# Fitting a nanobody to a Nocardia YbaB/EbfC protein

How can a binder cover exposed hydrophobic side chains while satisfying the polar and charged groups beside them? This largely helical site on a YbaB/EbfC family nucleoid-associated protein from Nocardia poses that problem, with phenylalanine and isoleucine among histidines, glutamines and charges of both signs.

Target: MDQWKREGLLNANNGLRNQIEDLLDTFQRQQTRLAETYRQLEETRIRAESADRSVAATVDAGGVLTDLSLTPSALRKSPDELARAIVETVTQAAEHAREHQQKFVSPATEDLEEVADLSDLVPEVPDLRDIRTFLRGDRNPPQ

Starting nanobody: EVQLVESGGGVVQPGGSLRLSCVASRIIRSLDLMAWYRQTPGNQRDWLATIDDDGIAAYADSVKGRFTVSRDNAKNTVYLQMNSLRPEDTALYYCRDQNGEYWGQGTLVTVSS

This is the structural model for those sequences.
Amino acid sequence: MDQWKREGLLNANNGLRNQIEDLLDTFQRQQTRLAETYRQLEETRIRAESADRSVAATVDAGGVLTDLSLTPSALRKSPDELARAIVETVTQAAEHAREHQQKFVSPATEDLEEVADLSDLVPEVPDLRDIRTFLRGDRNPPQ
Amino acid sequence: EVQLVESGGGVVQPGGSLRLSCVASRIIRSLDLMAWYRQTPGNQRDWLATIDDDGIAAYADSVKGRFTVSRDNAKNTVYLQMNSLRPEDTALYYCRDQNGEYWGQGTLVTVSS
């Protein structure tokens, strides 16, 4: 093998090594970011208030009610008025949670698409597309 | 491409309040989701709060009720109002474009008697 071909092979090998290192760095950053996102989702609390601020509801990331606050003015409502205000406020909080998560997830799911081919090369890597669907909150994700 | 500058840190007594600011250098970019984190030495950065471009805020349970995030889109600024501060809130506070890689340099908050 003459000198210029040997130098060409060494340069190609260094190029491949650099590409592999960049891919591994990207994967590690995405793993860290995914774990951070998951922790944030577990701790997330979103609050909404009724229009007159007599009812306040707090939900988790899944829209499940975790806290309900009523002022003294809320107790002056009829039972039917209070019940409607509570349902409306809890519904608003849950919708805010859904909207917030959609904005939170969209750029992360694009990053997961970049590493999706890695699962074909390293079979022990979980299918990150399933994680993307979960983070978006879709009930019937495209297959 | 986006630079974030935090300010408003300082020394405060327990029970006190501080308001942190985070100014984004690029006015024309929509910052869809901005967040506040904090870090103590030897520990990972802890997420505190996130606010979207519609003003919808989410909080870590540990700071709910004491911290309030807000934004002024005309000034490209996000704020963190911290009330009822405790010594354990002593940390370096960062803002972040949650969906990007950009972090500020941080602003130090010290809560000591």

Numbering runs sequentially along each chain, and every change is in the nanobody. Each mutant is compared with the parent, the best design so far. All structures and binding effects here are computed, not measured.

## Mutant 1

With D to E at position 52, is predicted binding better, worse or the same?

Prediction: Far worse. In the parent, D52 of CDR2 rests against target K103 and forms a salt bridge with it. Glutamate keeps the charge, yet the mutant has no reliable pose, suggesting that its extra length fits poorly.

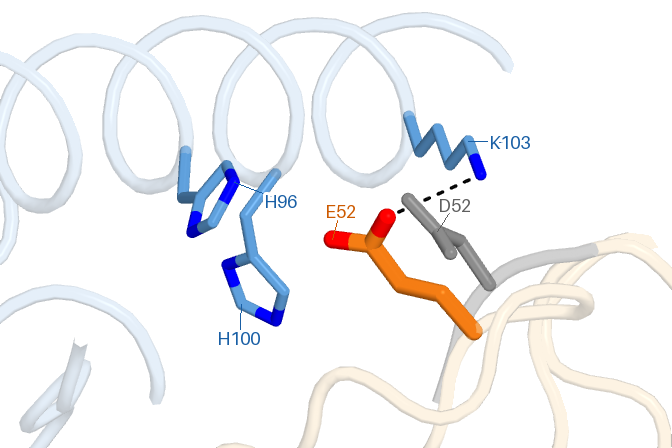
D to E at position 52, with the old side chain gray, the new one orange, and target H96, H100 and K103 blue. The close-ups each come from a single predicted structure, whose polar contacts are dashed; only those that persist from model to model count as bonds in the text.

## Mutant 2

How is modelled binding affected by T to R at position 50?

Prediction: Positively. T50 in CDR2 simply lies against target H100. Arginine hydrogen-bonds to target Q40, T44 and H100 and also meets F104, so its reach and multiple donors probably explain the gain. Binder D52 and I56 gain contacts with H100, while binder Q98 loses its hydrogen bond to Q40. This mutant becomes the parent.

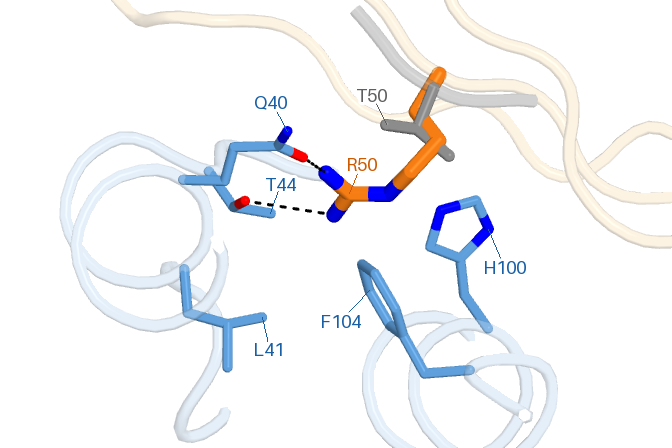
T to R at position 50, near target Q40, T44, H100 and F104.

## Mutant 3

Does I to P at position 51 raise, lower or preserve predicted binding?

Prediction: It lowers it sharply. I51 only grazes target H100, so contacts do not explain the loss of a credible pose. Proline may distort the backbone between binder R50 and D52.

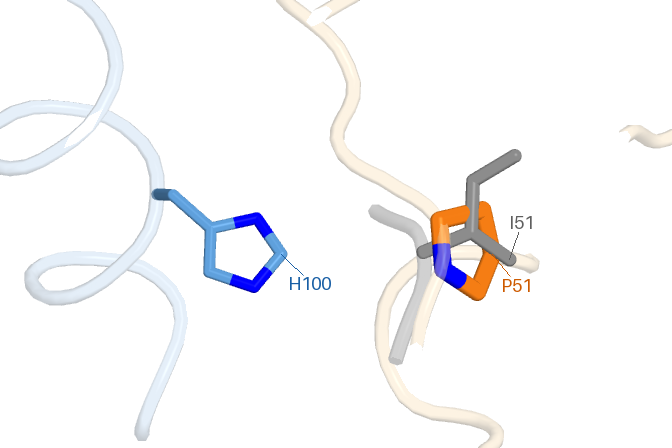
I to P at position 51, overlaid on the parent's pose beside target H100.

## Mutant 4

Following D to Q at position 52 and I to A at position 56, how does the binder compare with the parent?

Prediction: It is expected to bind far worse. The parent's D52 hydrogen-bonds to target H100 and pairs with K103, while its I56 covers target H96 and H100. The mutant finds no convincing placement. Lost charge, lost bulk or both could be responsible.

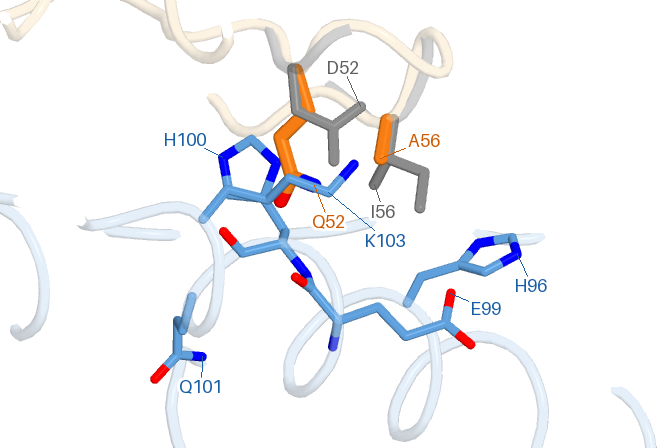
D to Q at position 52 and I to A at position 56, overlaid on the parent's pose near target H96, H100 and K103.

## Mutant 5

With L to Y at position 33 and D to W at position 52, is predicted binding better, worse or the same?

Prediction: Much worse. L33 in CDR1 sits against target K103 and F104, and binder D52 also meets K103. No dependable pose emerges. Two aromatic rings may crowd this patch, but their effects cannot be separated.

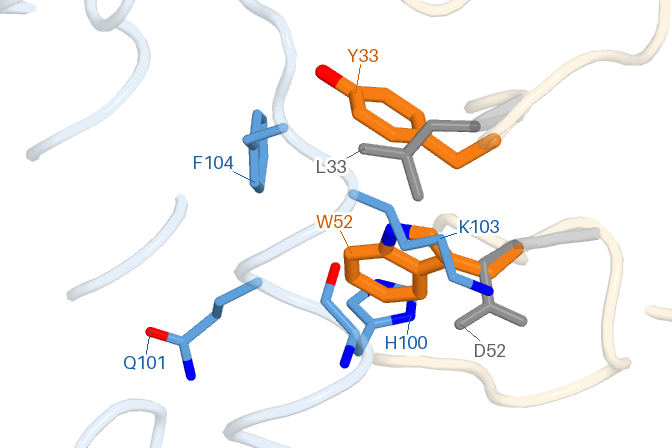
L to Y at position 33 and D to W at position 52, overlaid on the parent's pose near target H100, K103 and F104.

## Mutant 6

How is computed binding affected by I to R at position 56?

Prediction: Very negatively. I56 in CDR2 offers a nonpolar surface to target H96 and H100, and with arginine the binder cannot be placed reliably. A long cation may suit these rings poorly, especially near target K103.

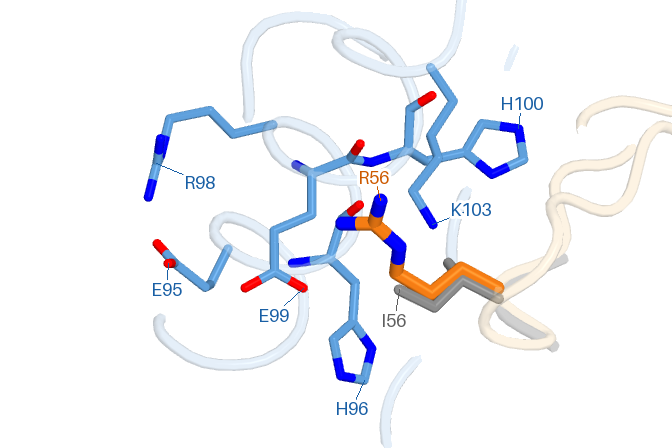
I to R at position 56, overlaid on the parent's pose near target H96, E99, H100 and K103.

## Mutant 7

Does L to S at position 33 raise, lower or preserve modelled binding?

Prediction: It lowers it greatly. Leucine touches target K103 and F104, whereas serine keeps no lasting contact. It is probably too short and polar to cover the lysine's carbon chain and the phenyl ring.

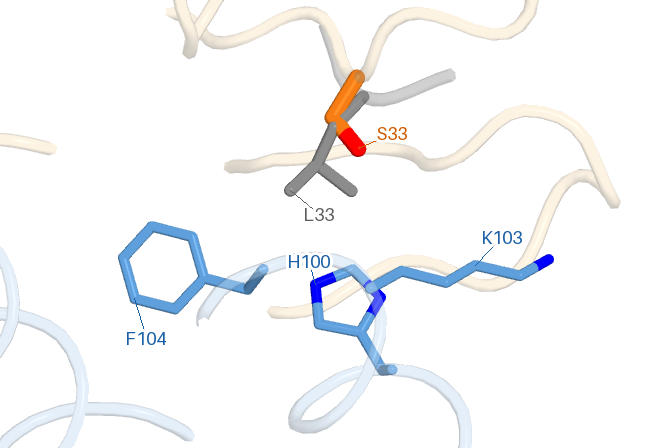
L to S at position 33, near target H100, K103 and F104.

## Mutant 8

Following L to D at position 33, how does the binder compare with the parent?

Prediction: Its expected binding is far weaker. Aspartate could in principle pair with target K103, but no trustworthy pose results. Nonpolar contact with K103 and F104 seems more useful here than another charge.

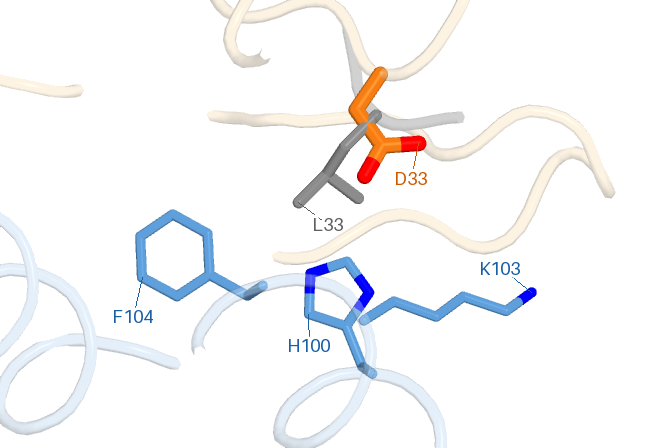
L to D at position 33, near target H100, K103 and F104.

## Mutant 9

With A to N at position 58, is predicted binding better, worse or the same?

Prediction: Far worse. A58 in CDR2 tucks against target I46 and H100. Asparagine leaves the pose uncertain, perhaps because a polar amide cannot fit where a methyl group does.

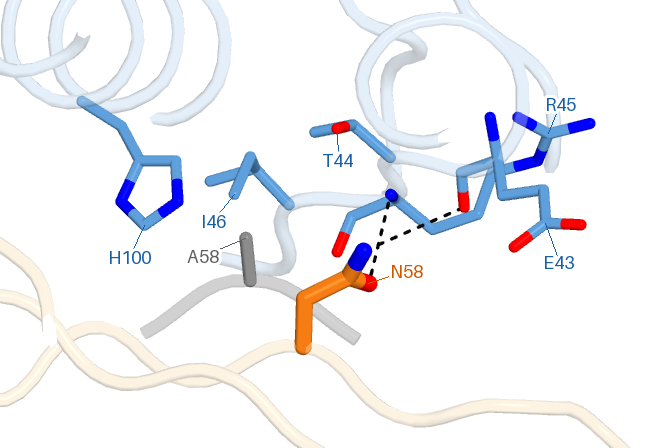
A to N at position 58, near target R45, I46 and H100.

## Mutant 10

How is modelled binding affected by L to M at position 33 and Y to V at position 59?

Prediction: Positively. Methionine keeps leucine's contacts with target K103 and F104 and adds H100. Valine in CDR2 retains tyrosine's backbone hydrogen bond to target R45, although binder K64 now brings a like charge near R45. Methionine's flexible reach may help, but neither change is tested alone. Both carry forward into the new parent.

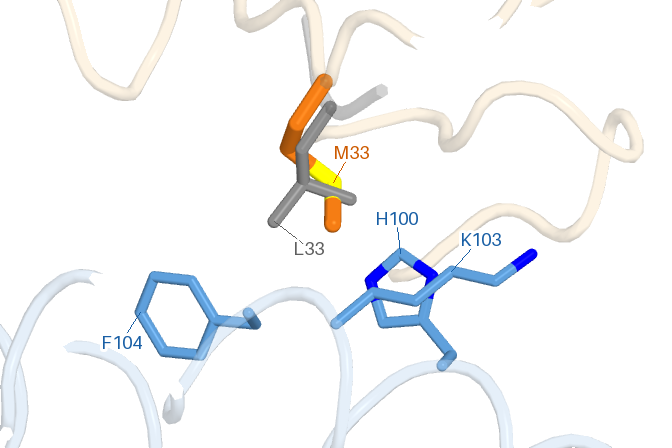
L to M at position 33, near target H100, K103 and F104.

## Mutant 11

Does R to M at position 50 raise, lower or preserve computed binding?

Prediction: It lowers it steeply. In this parent, R50 hydrogen-bonds to target Q40, T44, H100 and Q101. Methionine still touches H100 and F104 but makes none of those bonds, and binder D52 loses its own to H100. Packing alone appears insufficient.

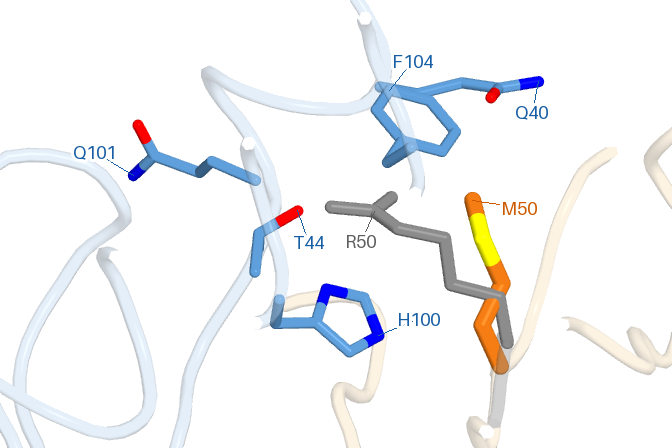
R to M at position 50, near target Q40, T44, H100, Q101 and F104.

## Mutant 12

Following R to L at position 50 and A to N at position 58, how does the binder compare with the parent?

Prediction: It is expected to bind much worse, with no reliable pose. Leucine cannot reproduce arginine's hydrogen bonds, and asparagine, facing target I46 and H100, is already damaging alone in mutant 9. Both may contribute.

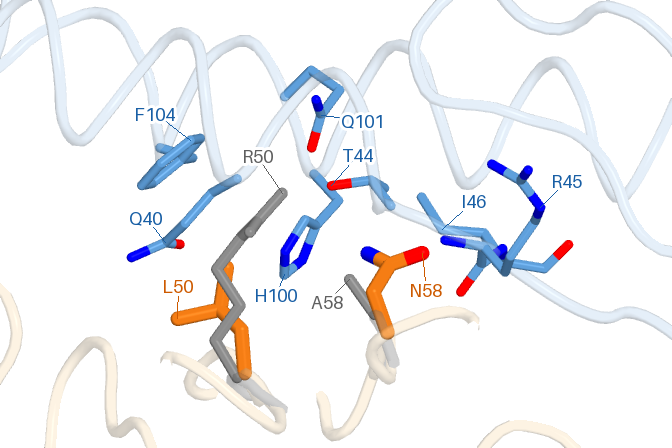
R to L at position 50 and A to N at position 58, overlaid on the parent's pose near target Q40, I46, H100 and F104.

## Mutant 13

With R to T at position 50, is predicted binding better, worse or the same?

Prediction: Worse. Of arginine's contacts, the restored threonine keeps only a hydrogen bond to target Q40, and binder D52 loses its hold on target H100. The surviving bond may explain why threonine costs less than methionine.

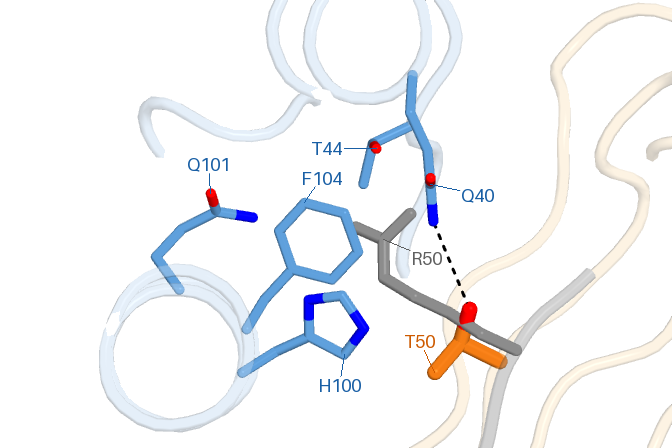
R to T at position 50, near target Q40, T44, H100 and Q101.

## Mutant 14

How is modelled binding affected by M to N at position 33 and R to T at position 50?

Prediction: Very negatively. N33 touches only target F104, while T50 keeps just F104 and a hydrogen bond to target H100. Binder Y37 and D52 lose their hydrogen bonds to target Q40 and H100, respectively. Despite new packing by binder D52 and V59, the drop exceeds that of mutant 13, suggesting that asparagine adds a penalty.

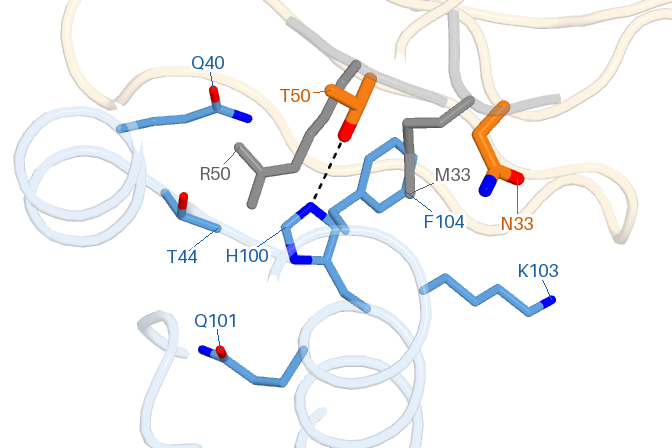
M to N at position 33 and R to T at position 50, near target Q40, H100, K103 and F104.

## Mutant 15

Does D to Q at position 52 raise, lower or preserve predicted binding?

Prediction: It lowers it severely. D52 hydrogen-bonds to target H100 and rests against H100 and K103, while glutamine yields no credible pose. Since glutamate also fares badly, aspartate's short geometry probably matters.

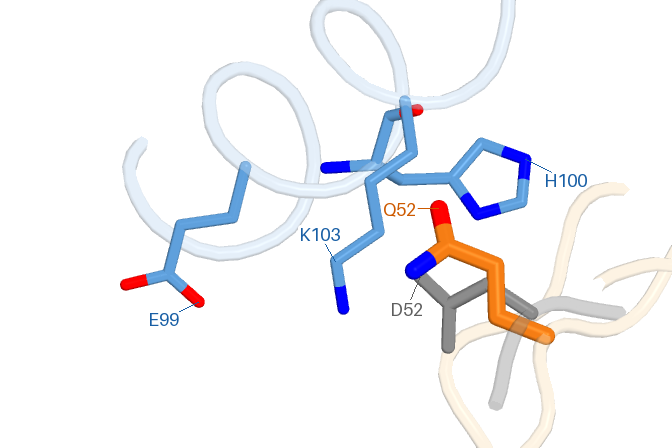
D to Q at position 52, overlaid on the parent's pose near target E99, H100 and K103.

## What the predictions favor

The best design is mutant 10, carrying L to M at position 33, T to R at position 50 and Y to V at position 59. It is predicted to bind far better than the start, with moderate confidence in its interface.

Final nanobody: EVQLVESGGGVVQPGGSLRLSCVASRIIRSLDMMAWYRQTPGNQRDWLARIDDDGIAAVADSVKGRFTVSRDNAKNTVYLQMNSLRPEDTALYYCRDQNGEYWGQGTLVTVSS

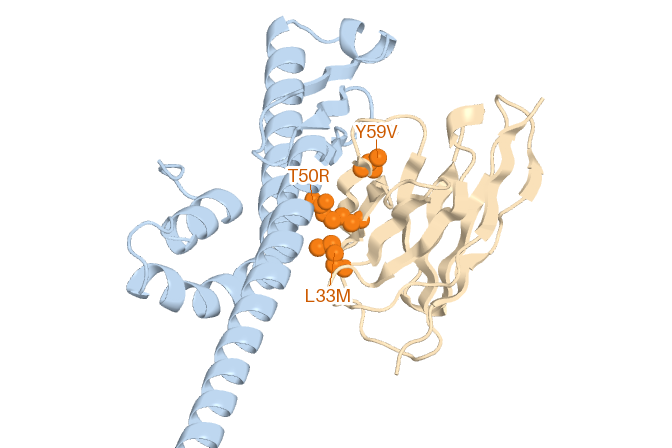
The final complex, with the target pale blue, the binder pale orange and the changed side chains as orange spheres.

The predictions favor a binder that surrounds target H100, K103 and F104. Arginine at binder position 50 combines packing with hydrogen bonds to Q40, T44, H100 and Q101. Around it, they favor methionine or leucine at 33, aspartate at 52, nonpolar isoleucine at 56 and small alanine at 58. Position 59 bonds through its backbone with either tyrosine or valine. Binder D53 and D54 pair with target K103, and framework Y37, W47 and D61 and the CDR3 loop extend the interface, though none of these is varied.

The predictions argue against small polar residues at 33, losing arginine at 50, proline at 51, longer side chains at 52, arginine at 56 and asparagine at 58.